# Mutating a nanobody against a tRNA methyltransferase

The surface this nanobody covers is a patchwork of helix and loop, with exposed backbone, hydrophobic side chains and acidic glutamates. It belongs to tRNA (guanine-N(7)-)-methyltransferase from a Bacteroidota bacterium.

Target sequence: MLTFVGQKLHFPMARKKQRKKDAFFTLPNTFDRKDKKAGSWQEAFARPQPLTLELGCGKAEFSLGMAARYPERNFLGIDLKPDRLHDAAQRALARGLENVAFLCLNLLELDQYFAENEAAEIWITFPDPFPKSRQAKHRMVNPPFLRQYRQVLAPEGTLYYKTDNLDLFHYSLEVFVREPGLHLQALSFDLHADEQVPDFARIETHYEQKFREMGTRINFAAMRFVAP

Starting nanobody: QVQLVESGGGLVRPGGSLRLSCAASGSTKTPYAMGWYRQAPGKQRELVARIRYGGSTDYADSVKGRFTISRDNAKNAVYLQMNSLKPEDTAVYYCNADNRVRGGLDYWGQGTQVTVSS

Here is the predicted structure of the unmutated complex.
């Protein structure tokens, strides 16, 4: 808010965002493109444990919830925007969670920063829809990205997917069905009412809670790549 | 590349106090955890106190209530206030930092001697 008398006004949101971007890279549980850890991501955690990646994690509420519930697993939240990851990284440290870390990375580079078979699981949570046909190459579910996921996932590894966006979900299912070697393991159009879905899939994000309060159902799929 | 520099050791009578200090330099990242270990002649190195980025602490049973660890994240520094010192506290005290930057390797200082003697 501007004043009438000689005072400088700084918009708090812009300064807060810049401070979060700057601070992210100083935290002990944060990584970026300079951290060439392909094949050695286990060393970013207190213990060598099965690694789960959350792609496009935003504020990483899902990864934080999973890390708190499953101390015998390691979680890496990946997002392009360090300001989105900053609060999650600080909360993990304040809570003493040693099994969750955060990576600022463009997903086009995923196969350069992970070795073959390095992830036990991959989660895609509420990805941006990119609704126009020319934007399809940016969707996190498309054939080139699926081939990267196949490379990074361990044998018997699972690709998990959840979204509120039904149109995107239908598109994603068509891509999954057409991808050679990808086998659908579970499917639900109402995740939070479906007792056949594993309980961990219901760990909510803040946005997920809002969708449920509005009556919006969450769609879920689990898939594996079939070994030759 | 990370360097840890300890200070504050010395000779003190039983019941006395010392304050150890350690600062980490050579890294842009704040350590995940910092702490103090000690090694007496003929014994294995043992944890004395550890403090994490968020402030949670661990203490060896033998020092609980007498030693207090604290940390300044902005300075990458850790401090150990040692009160009611006993002859069995005599040891070389080593600063430790867990940065998890390269291979999960810990960093150690060269140590500072603490001697509790009449």
């Amino acid at each position: 808010m501007l004043t009438f008398v000689g005072q400088k006004l700084h918009f708090p949101m812009a300064r807060k965002k810049q401070r979060k971007k700057d601070a992210f890279f100083t935290l002990p549980n944060t990584f970026d493109r300079k951290d060439k850890k392909a094949g050695s991501w286990q060393e970013a955690f207190a213990r060598p444990q099965p690694l789960t990646l959350e792609l496009g994690c935003g504020k990483a509420e899902f990864s934080l919830g999973m890390a708190a519930r499953y101390p015998e697993r390691n979680f890496l939240g990946i997002d392009l925007k360090p300001d989105r990851l900053h609060d999650a990284a600080q909360r993990a440290l304040a809570r003493g969670l040693e099994n969750v870390a955060f990576l600022c990375l463009n997903l086009l580079e995923l196969d350069q920063y992970f070795a073959e078979n390095e992830a036990a699981e991959i989660w895609i949570t509420f990805p941006d829809p990119f609704p126009k046909s020319r934007q399809a190459k940016h969707r996190m579910v498309n054939p080139p990205f699926l081939r990267q996921y196949r490379q990074v996932l361990a044998p018997e590894g699972t690709l998990y997917y959840k979204t509120d966006n039904l149109d995107l979900f239908h598109y994603s299912l068509e891509v999954f069905v057409r991808e050679p070697g990808l086998h659908l393991q579970a499917l639900s159009f109402d995740l939070h009412a479906d007792e056949q879905v594993p309980d961990f899939a219901r760990i909510e994000t803040h946005y997920e809670q809002k969708f449920r309060e509005m009556g919006t159902r969450i769609n879920f799929a689990a898939m594996r790549f079939v070994a030759p | 590349q990370v360097q840890l520099v300890e200070s504050g050791g010395g000779l003190v009578r039983p019941g006395g106090s010392l304050r150890l200090s350690c600062a980490a330099s050579g890294s842009t990242k704040t350590p995940y955890a910092m702490g103090w270990y000690r090694q007496a002649p003929g014994k294995q190195r043992e944890l004395v106190a550890r403090i994490r980025y968020g402030g949670s602490t661990d203490y060896a049973d033998s020092v609980k209530g007498r030693f207090t660890i604290s940390r300044d994240n902005a300075k990458n520094a850790v401090y150990l206030q040692m009160n009611s010192l006993k002859p069995e506290d005599t040891a070389v005290y080593y600063c430790n930092a867990d940065n998890r930057v390269r291979g999960g390797l810990d960093y150690w200082g060269q140590g500072t001697q603490v001697t509790v003697s009449s």

All structures and mutation effects here are inferred from a model's predictions, and none is measured. Numbering runs sequentially along each chain, without an antibody scheme.

All three binding loops take part at the start. In CDR1, K29 hydrogen-bonds to target T30 and the backbone of target F25, L27 and T30. Binder T30 pairs backbones with target T26, and Y32 rests against target P28, L93 and E98. In CDR2, Y53 covers target L27, P28 and L93, while R52 forms a salt bridge with target E98. In CDR3, R100 shares that glutamate and lies against target F45 and A46.

Each candidate is built from and compared with the reference, the best design so far. Mutations are always in the binder.

## R50->H + R100->Y

What happens when two arginines become rings? The prediction is about level, so the starting design remains the reference. Position 50 in CDR2 has no stable contact either way. Y100 gives up the salt bridge and packing, only grazing target P28 and E43, while binder R102 settles against E43 and may compensate.

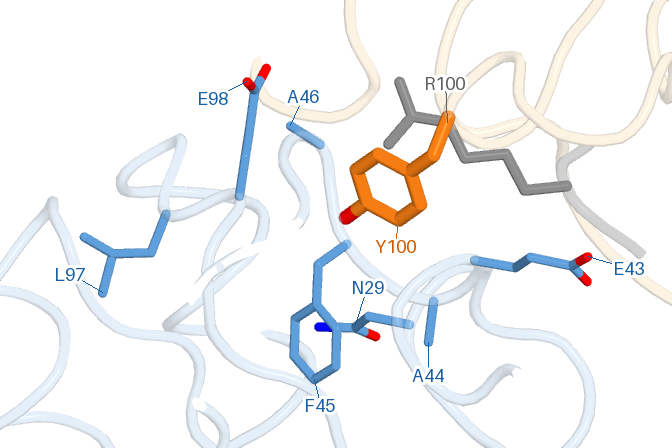
R100->Y, with the old binder overlaid on the new pose, shows the old side chain in gray, the new in orange and target residues including E43, F45 and E98 in blue. Throughout, dashed lines are the polar contacts of just the one model drawn; the text counts only contacts that most of the models share.

## K29->Y + T30->S + Y32->K

How does a rewritten CDR1 fare? It scores far below the reference, and the model cannot place it reliably. Losing K29's amine, a good donor to backbone carbonyls, and Y32's ring could both matter.

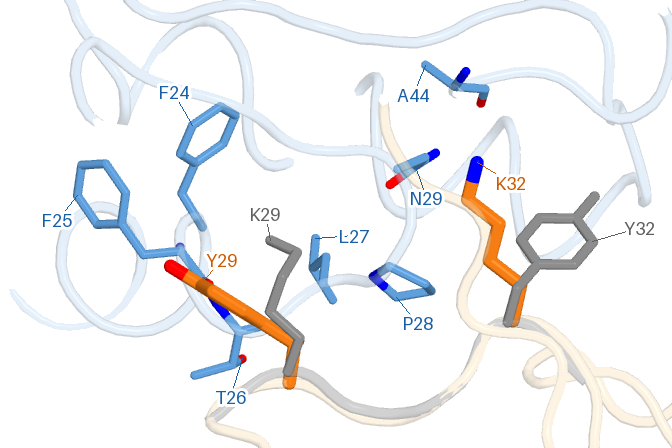
K29->Y + Y32->K, overlaid on the earlier pose, near target F25, L27 and P28.

## Y53->R + V101->L + R102->Y

What if CDR2 gains a charge and CDR3 loses one? Predicted affinity decreases sharply, leaving no dependable pose. V101 only brushes target K37 in the reference and R102 has no stable partner, so suspicion falls on replacing Y53's ring with a charge beside hydrophobic residues.

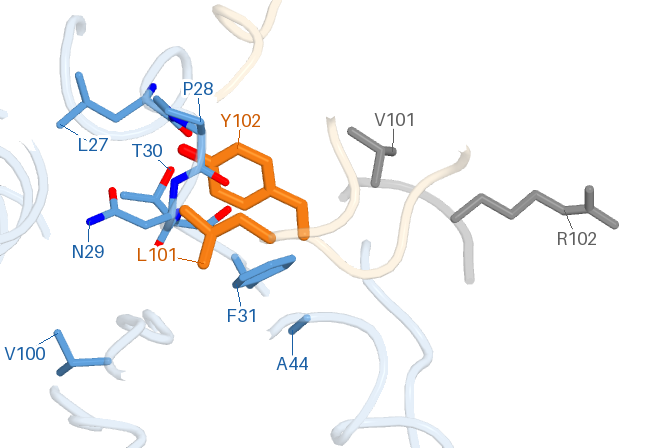
V101->L + R102->Y, overlaid on the earlier pose, near target P28, F31 and A44.

## G54->I + G104->Y

What does bulk do in place of two glycines? The candidate comes out behind in the prediction, its placement uncertain. Binder G54 skims target L93 and A94, and G104 skims target E43. Larger residues may crowd these edges or restrict the loops.

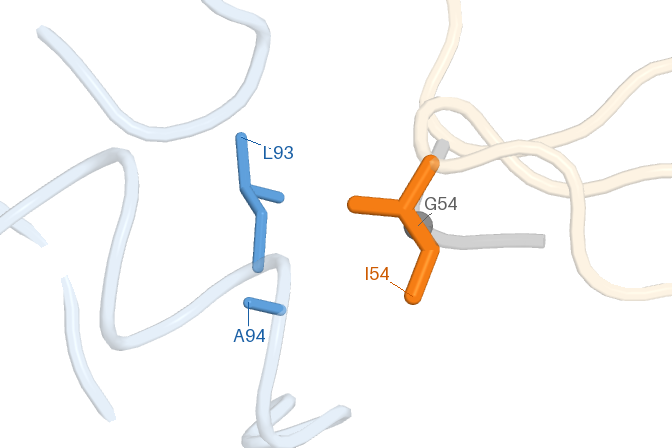
G54->I beside target L93 and A94.

## K29->V + Y32->W + N99->Y

How do a valine and two aromatics compare? This is expected to be a weaker binder, with no settled pose. Valine cannot supply K29's side-chain hydrogen bonds, and tryptophan may fit Y32's site poorly. N99 in CDR3 has no lasting contact to lose.

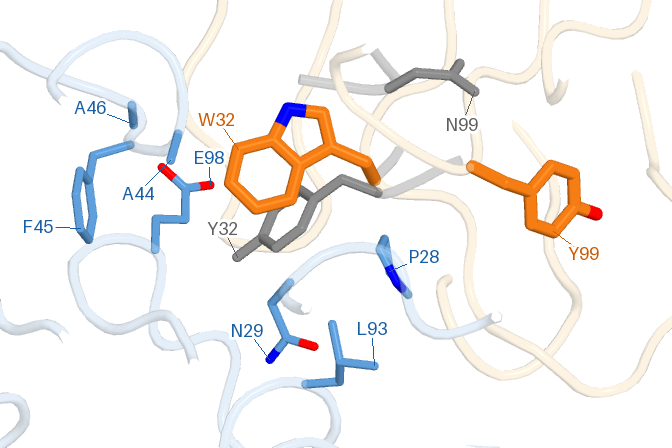
Y32->W + N99->Y near target P28, F45, L93 and E98.

## Y32->H + G103->R + G104->I

What about a smaller CDR1 ring with a bulkier CDR3? Predicted affinity decreases, and the pose is unresolved. Histidine offers less hydrophobic surface to target P28 and L93. Replacing the glycines, both lightly touching target E43, may also reshape CDR3.

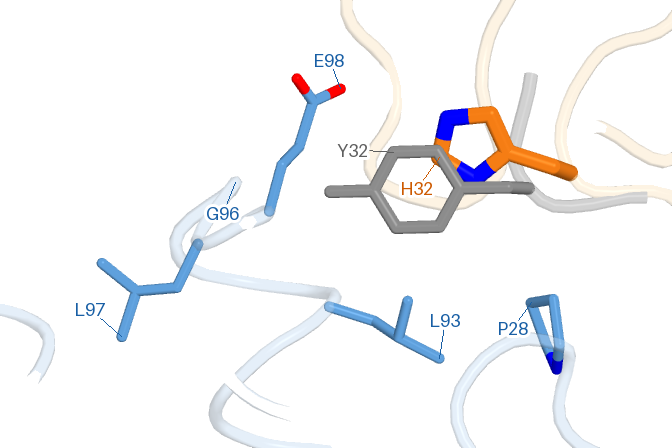
Y32->H near target P28, L93 and E98.

## Y53->D + R102->Y

Does aspartate suit CDR2 alongside a CDR3 tyrosine? The pair scores below the reference and has no reliable placement. A carboxylate is plausibly a poor substitute for Y53's ring against target L27, P28 and L93, though R102->Y may contribute.

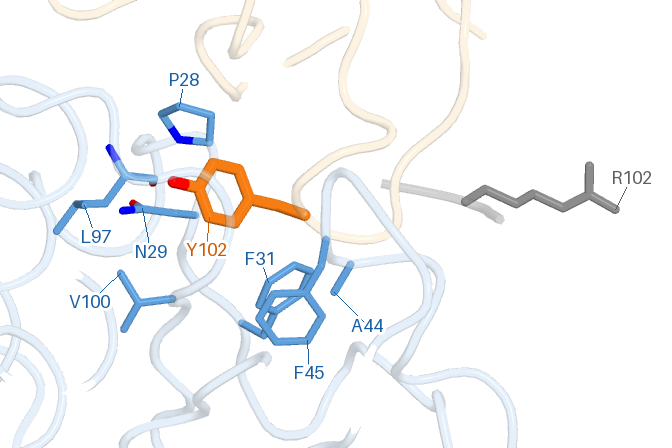
R102->Y, overlaid on the earlier pose, near target P28, F31 and F45.

## T28->H + R50->Y

What do new rings in CDR1 and CDR2 bring? The candidate falls behind in the prediction, without a clear pose. Binder T28 only grazes target T26 and R50 has no stable partner, so the contacts do not explain this.

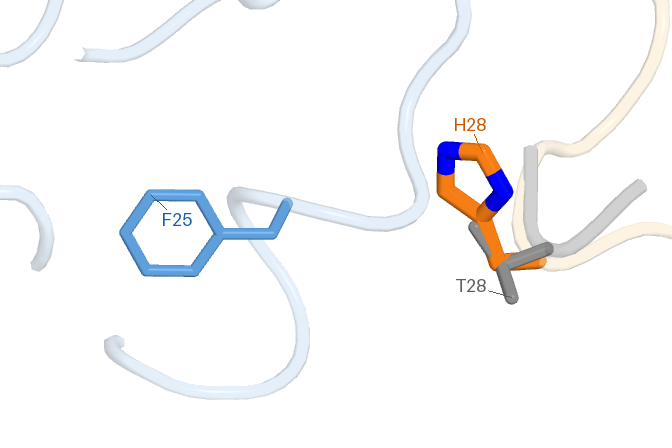
T28->H beside target F25.

## Y32->K + R100->W

Can a positive charge and an aromatic trade loops? The result is expected to be a much weaker binder, and its position is uncertain. Both original residues contact target E98. Since an aromatic at 100 is tolerated in the first candidate, losing Y32's packing is the likelier cause.

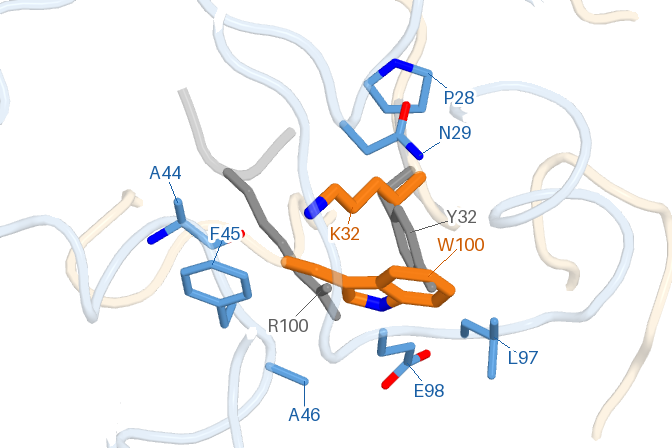
Y32->K + R100->W, overlaid on the earlier pose, near target P28, F45 and E98.

## R100->S + G103->Y

What if bulk moves along CDR3? Predicted affinity decreases, with no trustworthy pose. Serine cannot reproduce R100's salt bridge, but that loss is tolerated earlier, so tyrosine at 103, near target K37 and E43, may be at fault.

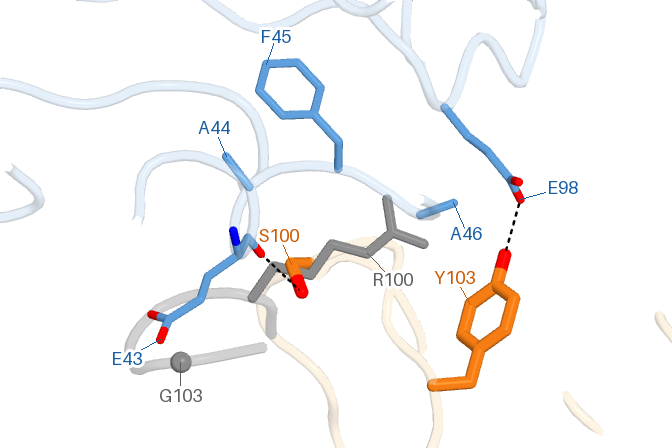
R100->S + G103->Y near target E43, F45 and E98.

## G54->L + R100->L

How do two leucines fare? They score far below the reference, and the model finds no convincing arrangement. R100's charge is gone, but this is also another setback involving bulk at binder position 54, suggesting limited room beside target L93 and A94.

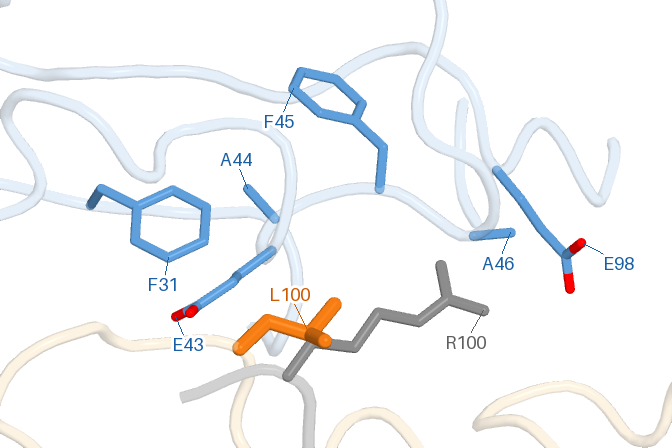
R100->L near target F45, A46 and E98.

## T28->H + G103->H

And two histidines? Predicted affinity is essentially unchanged, and the reference stays. The pose shifts: H28 brushes target F25 as well as T26, while H103 loses the glycine's faint contacts with target K37 and E43. Both positions appear peripheral here.

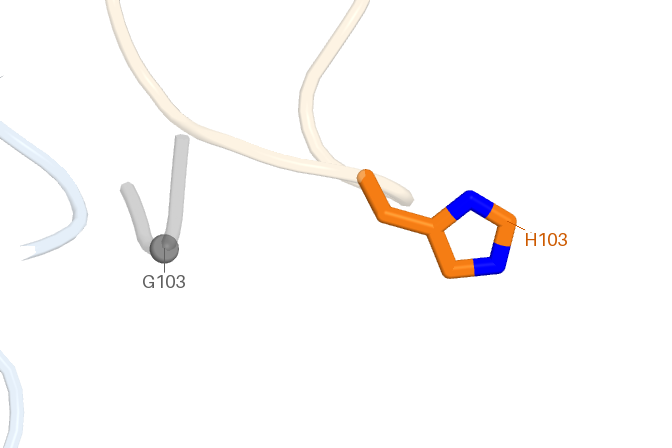
G103->H, with the old binder overlaid on the new pose and no target residue close enough to draw.

## P31->F + R100->L

What does phenylalanine in CDR1 do with leucine in CDR3? This candidate comes out ahead in the prediction and becomes the reference. Binder F31 grazes target P28, as the proline does. L100 trades arginine's contacts for a light touch on target F31 and E43, and binder R102 meets target A46 as the pose shifts. That repositioning may explain the gain. The result also points to G54->L as the liability in the two-leucine candidate.

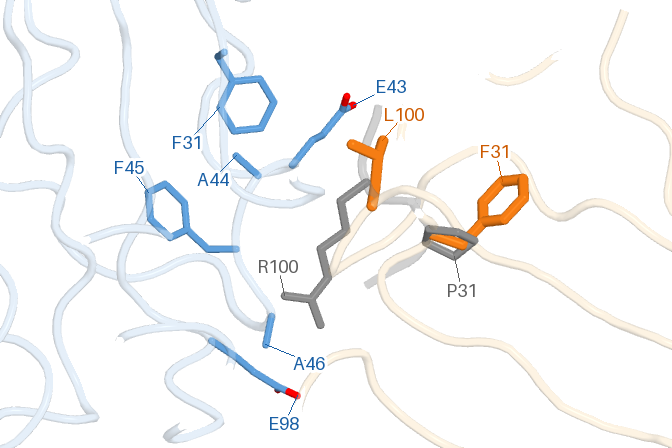
P31->F + R100->L with target F31, E43, A46 and E98.

## T30->I + D98->Q + N99->Q

How do an isoleucine and two glutamines compare? Predicted affinity increases, and all three carry forward. I30 keeps the backbone hydrogen bond to target T26 and adds packing against it, plausibly through its larger nonpolar side chain. In CDR3, position 98 still lacks a stable contact and 99 still skims target P28, but R102 gains packing on target E43. Either loop could be responsible.

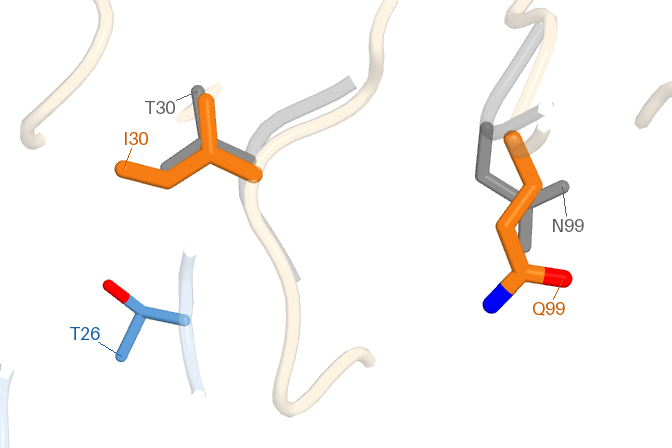
T30->I + N99->Q with target T26.

## T57->A + L100->G

What follows from trimming two side chains? The candidate scores above the reference and replaces it. Position 57 in CDR2 makes no lasting contact either way, and position 100 exchanges a slight touch on target F31 for one on target P28. Glycine may let CDR3 settle better: in this design, binder V101 lies against target F45, A46 and E98, the original partners of R100.

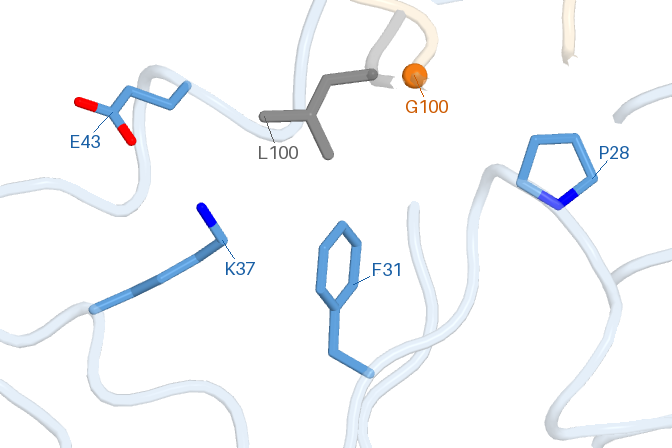
L100->G with target P28, F31, K37 and E43.

## Y32->K + Y53->I

Can lysine and isoleucine stand in for two tyrosines? Predicted affinity decreases steeply, and no firm pose emerges. Both rings cover target P28 and L93 in the reference, where Y32 also hydrogen-bonds to target E98. Lysine could in principle pair with that glutamate, but every candidate carrying Y32->K falls far behind.

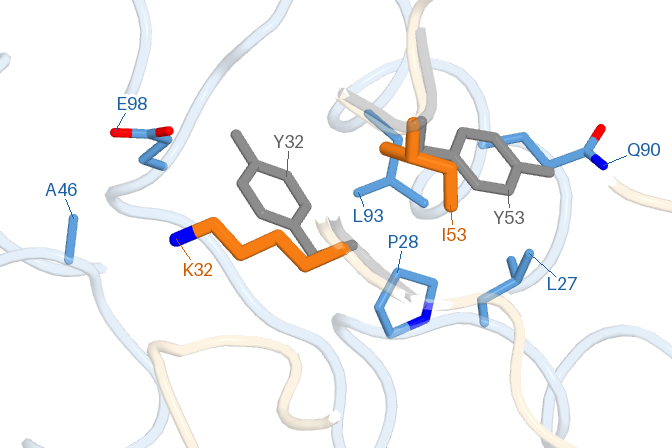
Y32->K + Y53->I, overlaid on the earlier pose, near target L27, P28, L93 and E98.

## V101->R + R102->L

What if CDR3's arginine moves back one position? This is expected to be a far weaker binder. R101 keeps valine's packing partners and adds hydrogen bonds to the backbone of target L97 and E98. L102 lies against target Q42, E43 and P48 and pairs backbones with target F45.

However, R102's hydrogen bond to the target Q42 backbone and its packing on target A46 disappear. In CDR1, K29 loses packing on target T26, and Y32 on target L93. These losses may outweigh the new bonds.

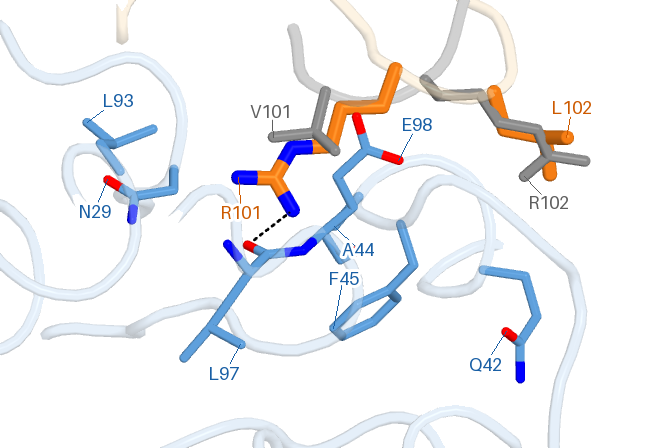
V101->R + R102->L near target Q42, F45, L97 and E98.

## The resulting design

The best design carries T30->I + P31->F + T57->A + D98->Q + N99->Q + R100->G, and its predicted affinity is far above the start's, with a confidently modelled interface.

Final sequence: QVQLVESGGGLVRPGGSLRLSCAASGSTKIFYAMGWYRQAPGKQRELVARIRYGGSADYADSVKGRFTISRDNAKNAVYLQMNSLKPEDTAVYYCNAQQGVRGGLDYWGQGTQVTVSS

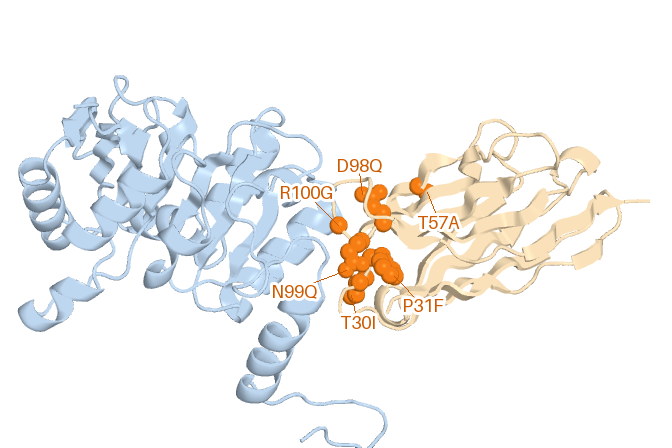
The whole final complex, with the target pale blue, the binder pale orange and side chains that differ from the start as orange spheres.

## What this target wants

Mutations always arrive in groups here, so preferences at single positions are inferences. The predictions favor tyrosines at binder positions 32 and 53 over the hydrophobic patch around target P28 and L93, with R52 pairing with target E98. They also favor K29 donating hydrogen bonds to exposed target backbone, and a nonpolar I30 against target T26.

In CDR3, the favored arrangement is a flexible G100, a compact hydrophobic V101 against target F45 and A46, and R102 reaching target Q42 and E43. The starting salt bridge from position 100 is dispensable. The predictions argue against charges in place of either tyrosine, replacing K29, adding bulk at binder position 54, and reversing the hydrophobic and charged residues at 101 and 102.